# Substitutions in a minibinder against a LysM domain-containing protein

The target is a LysM domain-containing protein from unclassified Candidatus Omnitrophota.

Target sequence (possibly one domain of the protein): MEQEESETEAAAGGAAPTHYDTYMVQKGESLWSIAAKPEIYGKATRWRRIFDANRDLLKSPDRLKAGMKLKIPREAAGDEEPEDDEGTFKK

Starting binder sequence: SDLEEFFEGLAEAENKAELRLVLTGLFGNADAAREFVSGFSDEDAREFVRELQNDEGYREFFKSRKFSRREFTRFIRRLIREFLRRNR

Structure prediction before any mutation:
């Protein structure tokens, strides 16, 4: 029985993010468009991760305003394309 | 493709806020998406998604995968307007 990992305060049932980047919302942007950006997730349907990380600012996923500073969860294992691990995804 | 993400997002939308968000992505303009679904209740959003999934034109877009984002966007906007007219 090891105690070293019980101190991890994972709030979600999945892998907890290791880092948060900060992203400032620009005029006309939405969680959908931000999640779609290659430098963010490259997949718009992952907008839910941003929403869940920013519930203190966002009551609804469609209420994004320019100038908001969003936390962008990083290192969500299994949710990104691991470009470094050359599996069968690359053809 | 990015269009498959729109298919997934539309199919998963369970209320007007989620539908509006997906449409914001599709239209590229949050104000336009907000106006198109401003009259939707959450039930309207679910019903629209259900009707969309059964629409032959929508299924053709999904199956063919030979369409532009602009074509798909125009199609969705038309269906929303028709839905709004029936429910207003």
């Amino acid at each position: 029985m090891e105690q070293e990992e019980s101190e991890t305060e994972a709030a979600a049932g999945g892998a907890a993010p290791t880092h948060y980047d900060t992203y400032m919302v620009q005029k006309g942007e939405s969680l959908w468009s931000i999640a779609a950006k290659p430098e963010i997730y490259g997949k718009a349907t992952r907008w839910r991760r941003i929403f869940d990380a920013n519930r203190d600012l966002l009551k609804s996923p469609d209420r994004l305003k320019a100038g908001m500073k969003l936390k962008i969860p990083r290192e969500a294992a299994g949710d990104e394309e691991p470009e470094d691990d050359e599996g069968t995804f690359k053809k | 493709s990015d269009l498959e993400e729109f298919f997934e997002g539309l199919a998963e939308a369970e209320n007007k806020a989620e539908l509006r968000l997906v449409l914001t992505g599709l239209f590229g303009n949050a104000d336009a998406a907000r106006e198109f679904v401003s009259g939707f209740s959450d039930e309207d959003a679910r019903e629209f998604v259900r009707e969309l999934q059964n629409d032959e034109g929508y299924r053709e877009f999904f199956k063919s995968r030979k369409f532009s984002r602009r074509e798909f966007t125009r199609f969705i906007r038309r269906l929303i307007r028709e839905f709004l007219r029936r429910n207003r």

All structures and binding outcomes here are computed predictions, not measurements.

1. A17R+R20Q+L21S is predicted to weaken binding greatly, so the starting design remains the reference. In that design, binder Ala17 rests on target Pro61, binder Arg20 forms a salt bridge with target Asp62, and binder Leu21 nestles against target Leu31, Trp32 and Trp47. The variant cannot be placed reliably, plausibly because helix 2 loses both a charge pair and a hydrophobic anchor.

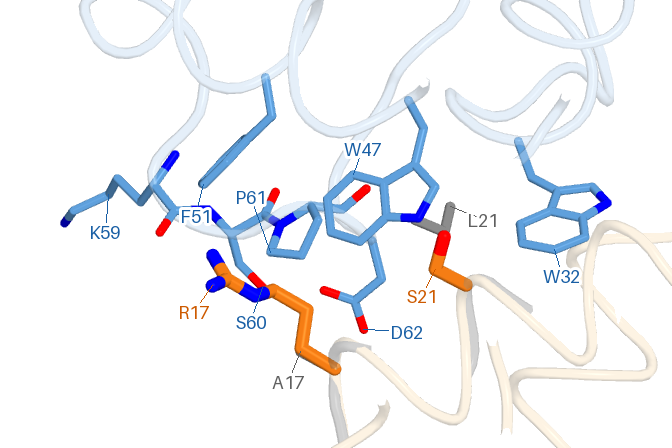
L21S and A17R, overlaid on the reference pose near target Trp32, Trp47 and Pro61, with old side chains gray, new ones orange and target residues blue. Here and below, any dashes link polar atoms that lie close in one sampled model; only those that persist from model to model count as bonds in the text.

2. E5D+F7M is expected to help and becomes the reference. On binder helix 1, the shorter Asp5 keeps its contacts with target Trp32 and Ala44 and gains a salt bridge to target Lys43, as does binder Glu8. Binder position 7 makes no lasting contact before or after, so better charge pairing is the likelier cause.

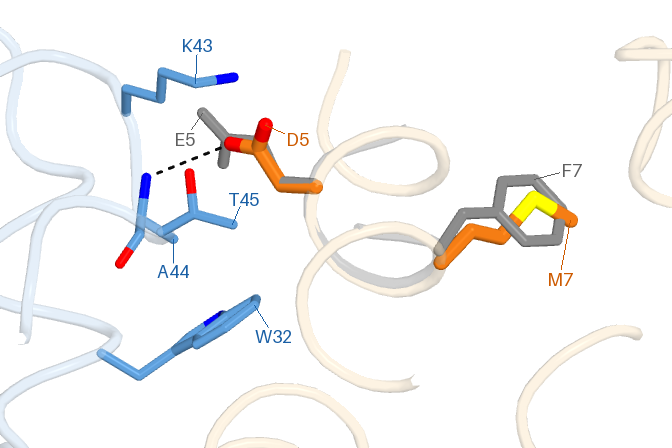
E5D+F7M near target Trp32, Lys43 and Ala44, with the old binder overlaid on the new pose.

3. Computed binding goes down sharply with E18Y+R65W, and the reference stands. Binder Glu18 lies against target Trp47 and pairs with target Arg48, whereas binder Arg65 sits in a loop without steady contact. The variant's position is uncertain, but neutral tyrosine cannot replace that salt bridge.

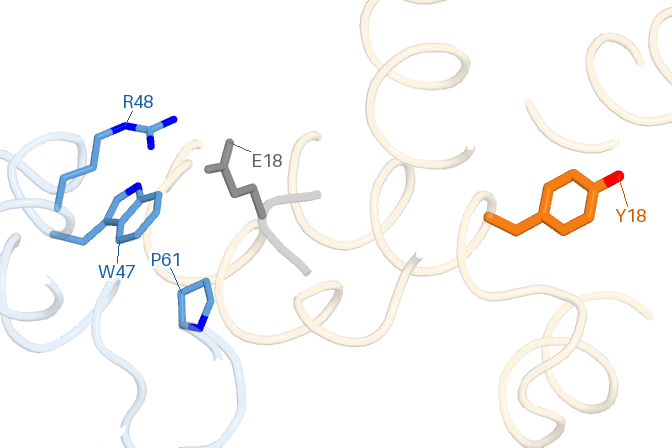
E18Y, overlaid on the reference pose beside target Trp47 and Arg48.

4. A17G+V22I+I76M is expected to hurt considerably and is dropped. Binder Gly17 only grazes the target loop around Pro61, and binder Glu12 loses a backbone hydrogen bond with target Arg48. Binder Ile22 meets target Trp32 as valine did, while binder position 76 stays off the interface. No single substitution can be blamed.

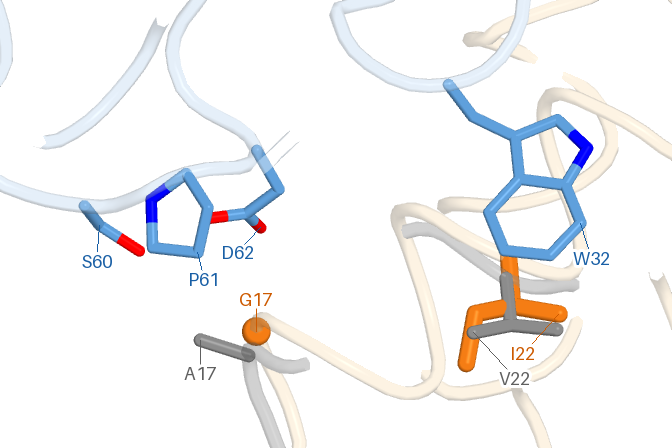
A17G and V22I beside target Trp32 and Pro61.

5. T24G+G25N+F62Q is predicted to strengthen binding greatly and becomes the reference. Where binder Gly25 merely brushes target Trp32, Asn25 lies against it and hydrogen-bonds to target Ser30. Binder position 24 gives up a marginal contact with that serine, and position 62 has no steady contact either way. The added amide on helix 2 probably explains the gain, although it is not tested alone.

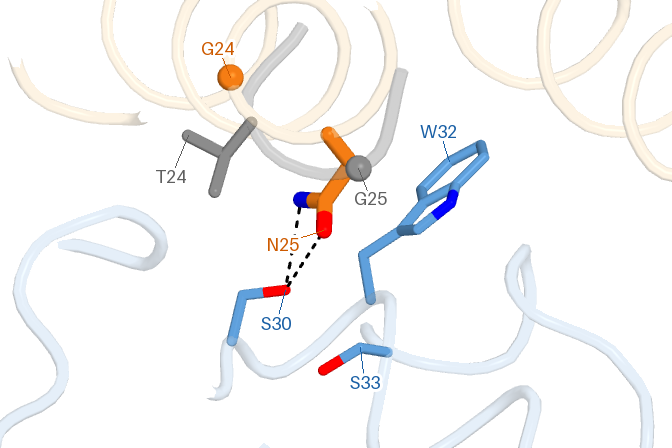
G25N and T24G beside target Ser30, Trp32 and Ser33.

6. A11L+A17G+G57E leaves computed binding essentially unchanged and is not adopted. Binder Gly17 again loosens the contact with target Pro61, while binder positions 11 and 57 do not engage the target. Losing the alanine methyl group is apparently either tolerable here or offset by the other substitutions.

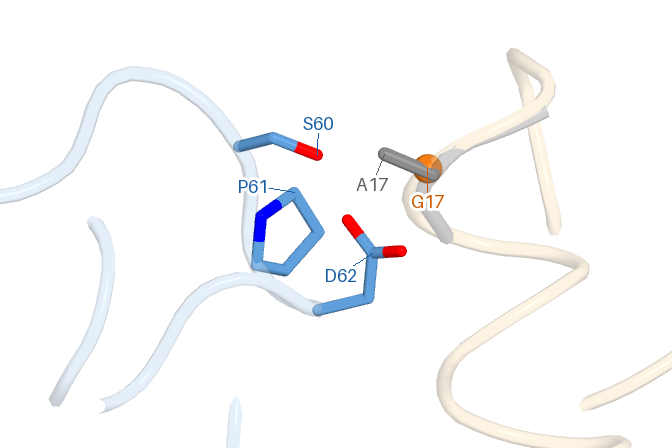
A17G near target Ser60, Pro61 and Asp62, with the old binder overlaid on the new pose.

7. With A17G+I76M, computed binding goes down, and the reference is kept. Binder Gly17 skims the same target loop, and binder Met76 makes no stable contact, so the contacts do not explain the difference from variant 6. The larger loss in variant 4 may implicate V22I, though the reference differs.

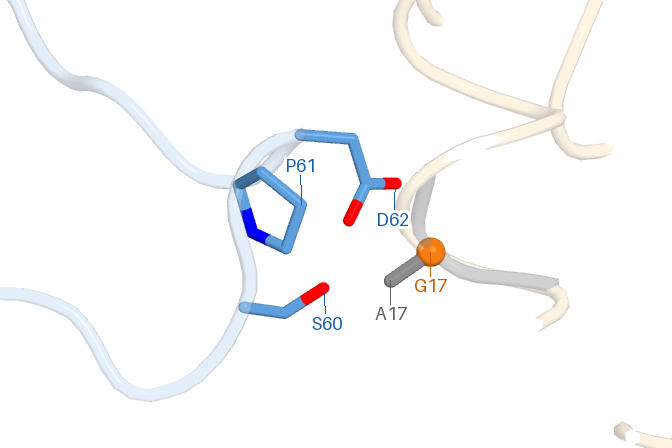
A17G beside target Pro61 and its neighbors, with the old binder superimposed on the new pose.

8. F6L+E8D+R20W is predicted to weaken binding severely and is discarded. In the reference, binder Phe6 touches target Trp32, binder Glu8 pairs with target Lys43, and binder Arg20 pairs with target Asp62. No dependable arrangement emerges for the variant, possibly because charge pairing is disturbed on both helices.

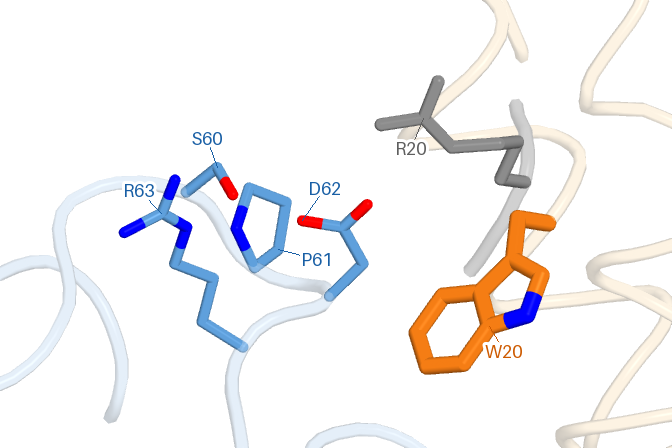
R20W beside target Pro61, Asp62 and Arg63.

9. F6L+E8Y is expected to hurt and is not retained. Binder Leu6 still reaches target Trp32, but binder Tyr8 loses the glutamate's salt bridge to target Lys43 and its contact with target Thr45. The missing acid is a likely cause, though the missing phenyl ring may contribute.

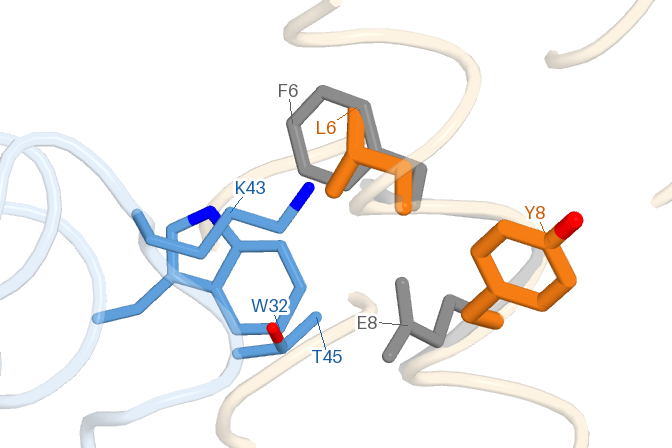
E8Y and F6L beside target Trp32, Lys43 and Thr45.

10. Computed binding goes down steeply with D5F+F6Y+L21W, leaving the reference in place. All the replaced binder residues contact target Trp32, and binder Asp5 also pairs with target Lys43. The modelled complex is unreliable, so crowding of the tryptophan by larger rings, along with the lost charge, is only an inference.

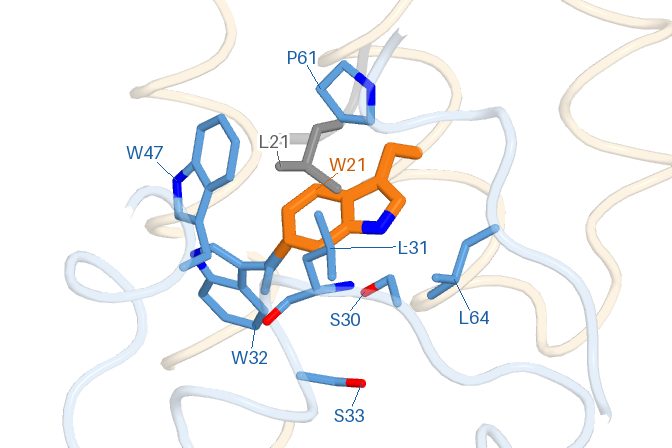
L21W among target Leu31, Trp32, Trp47 and Pro61.

11. F6M+E18Y+N25M is expected to hurt greatly and is set aside. The binder loses the phenyl ring beside target Trp32, the acid paired with target Arg48 and the amide bonded to target Ser30. Any of these could matter, and the variant has no trustworthy placement to distinguish them.

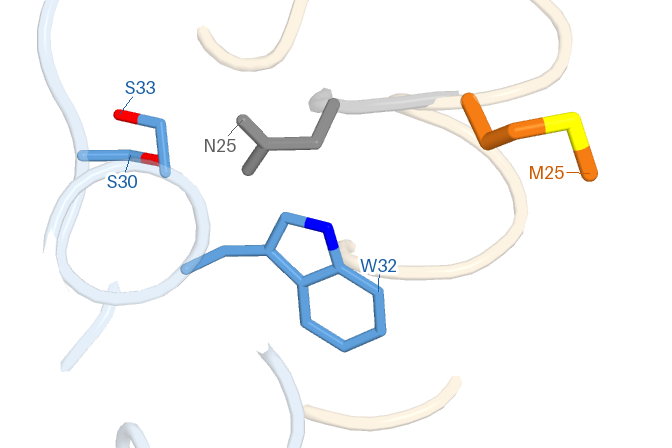
N25M, overlaid on the reference pose near target Ser30 and Trp32.

12. D5Q+A17N is predicted to weaken binding, and the reference holds. Binder Gln5 hydrogen-bonds to the backbone of target Ala44 and still touches target Lys43, but lacks the salt bridge and the contact with target Trp32. Binder Asn17 stays on target Pro61 and adds a hydrogen bond to target Ser60, which apparently does not compensate.

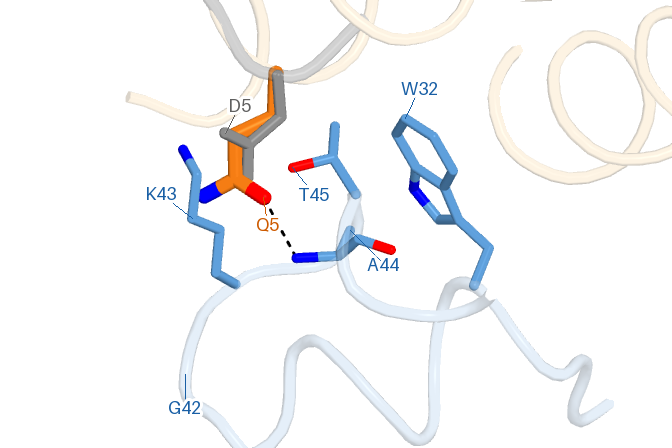
D5Q beside target Trp32, Lys43 and Ala44.

13. A17Q+R34Y lowers computed binding and is not carried forward. Binder Gln17 spreads across target Ser60, Pro61 and Asp62. On helix 3, binder Tyr34 loses the arginine's salt bridge to target Asp62 and its hydrogen bond to that residue's backbone. The arginine therefore seems useful despite the nearby positive charge of target Arg63.

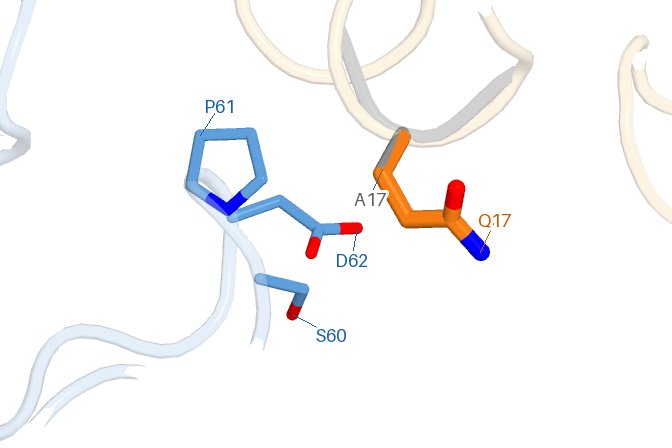
A17Q near target Ser60, Pro61 and Asp62, with the old binder overlaid on the new pose.

14. E8D+G9A is expected to hurt substantially and is dropped. Binder Asp8 keeps its charge but loses target Lys43 and Thr45, suggesting that glutamate's length matters. Binder Ala9 contacts target Trp32 more fully than glycine does, while binder Asp5 shifts from target Ala44 to Thr45, so the added methyl group may also displace helix 1.

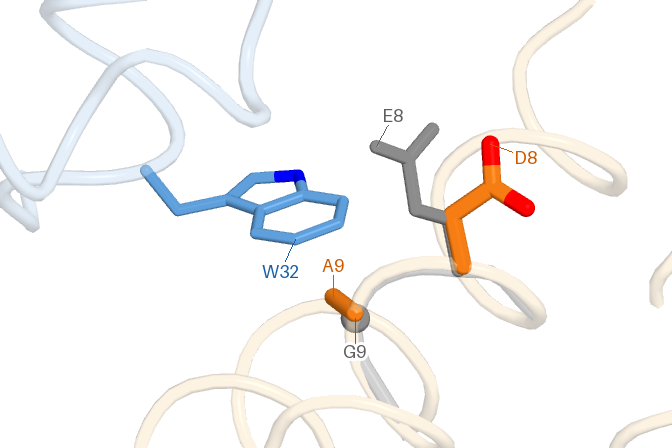
E8D+G9A near target Trp32, with the old binder overlaid on the new pose.

15. F6S+E8M+A17K is predicted to weaken binding sharply, so the reference stays. It removes the binder's ring next to target Trp32 and an acid paired with target Lys43, and puts a long, charged side chain where alanine meets target Pro61. The resulting complex is too uncertain to separate these effects.

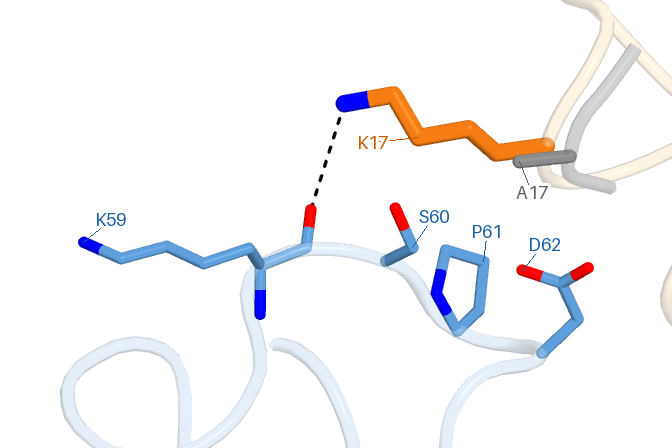
A17K beside target Lys59, Ser60, Pro61 and Asp62.

16. With F6V+E12A+L21Y, computed binding goes far down, and the variant is discarded. Binder Glu12 has only glancing contact with target Thr45 and Arg48, whereas binder Phe6 and Leu21 both lie against target Trp32. A poorer hydrophobic fit is plausible, although no reliable structure supports it.

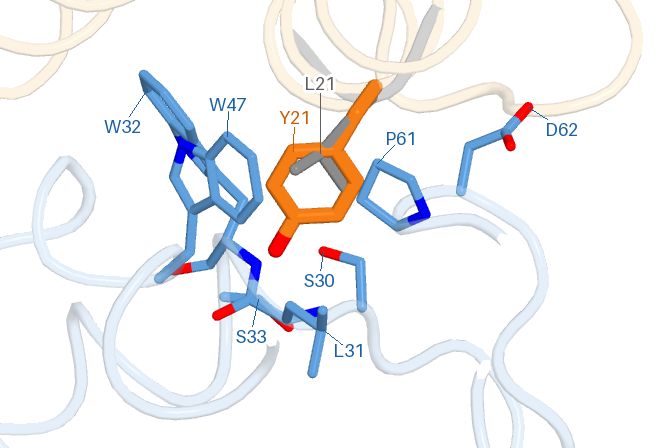
L21Y, overlaid on the reference pose near target Trp32, Trp47 and Asp62.

17. D5G+E18Y+R20Q is expected to hurt severely and is not kept. It neutralizes binder side chains that form salt bridges with target Lys43, Arg48 and Asp62, respectively. The variant cannot be positioned with confidence, consistent with these charges helping to orient the binder.

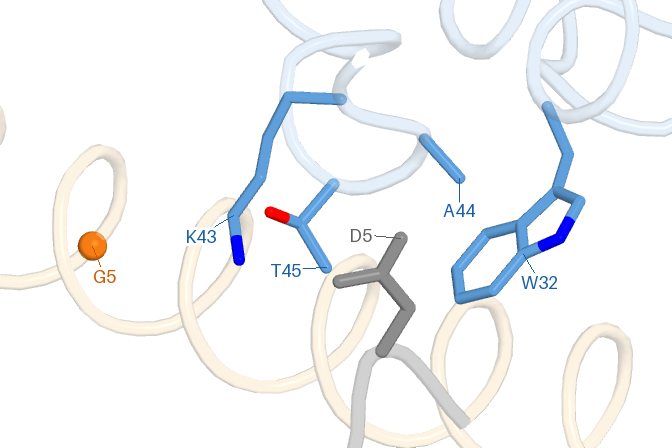
D5G, overlaid on the reference pose near target Trp32, Lys43 and Ala44.

18. Computed binding goes down markedly with E12N+A17L+R34Q, and the reference is unchanged. Binder Asn12 remains peripheral, and binder Leu17 maintains contact with target Pro61. Binder Gln34 no longer engages target Asp62, and binder Arg20 loses its close packing against that residue. As in variant 13, a looser hold on this aspartate may contribute.

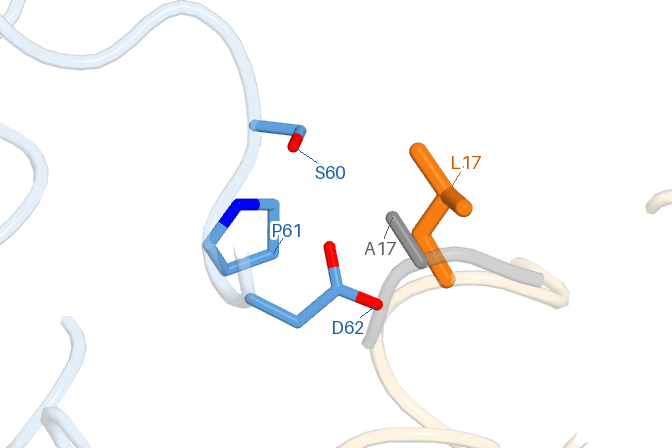
A17L beside target Ser60, Pro61 and Asp62.

19. D5S+N25T is predicted to weaken binding greatly and is not adopted. Binder Ser5 loses the salt bridge to target Lys43 and scarcely reaches target Trp32 and Ala44. Binder Thr25 preserves the asparagine's contacts with target Ser30 and Trp32, which makes D5S the likelier cause.

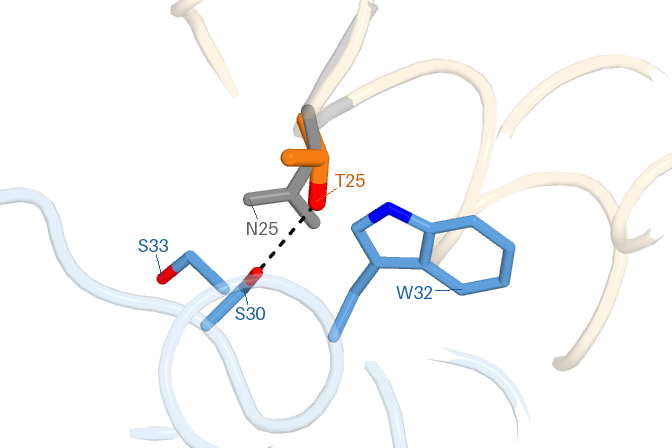
N25T near target Ser30 and Trp32, with the old binder overlaid on the new pose.

The best design overall is variant 5, which carries E5D+F7M+T24G+G25N+F62Q. Its interface is modelled with confidence, and its predicted binding is far stronger than that of the starting design.

Final binder sequence: SDLEDFMEGLAEAENKAELRLVLGNLFGNADAAREFVSGFSDEDAREFVRELQNDEGYREFQKSRKFSRREFTRFIRRLIREFLRRNR

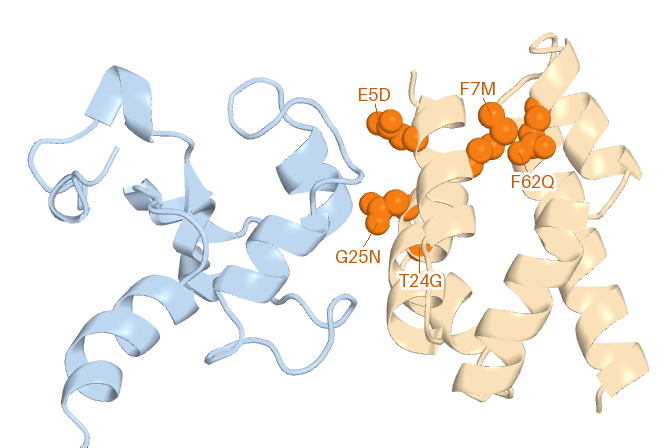
The final complex, with the target pale blue, the binder pale orange and side chains that differ from the start as orange spheres.

The predictions favor a hydrophobic center bordered by matched charges. Binder Phe6, Leu21 and Val22 cover target Trp32, with the leucine also reaching target Trp47. Beside them, a compact polar residue, binder Asn25, hydrogen-bonds to target Ser30. Acidic binder residues meet the target's positive charges: a short Asp5 and a longer Glu8 for target Lys43, and Glu18 for target Arg48. Binder Arg20 and Arg34 hold target Asp62, and binder Ala17 suffices against target Pro61.

Because substitutions always come in combination, these individual preferences are inferred. With that limit, the predictions argue against neutralizing the salt bridges, shortening binder Glu8, replacing binder Phe6, or exchanging binder Leu21 for a small polar or bulky aromatic residue. Extra contact at binder position 9 or 17 brings no net predicted benefit when a charge pair is lost alongside it.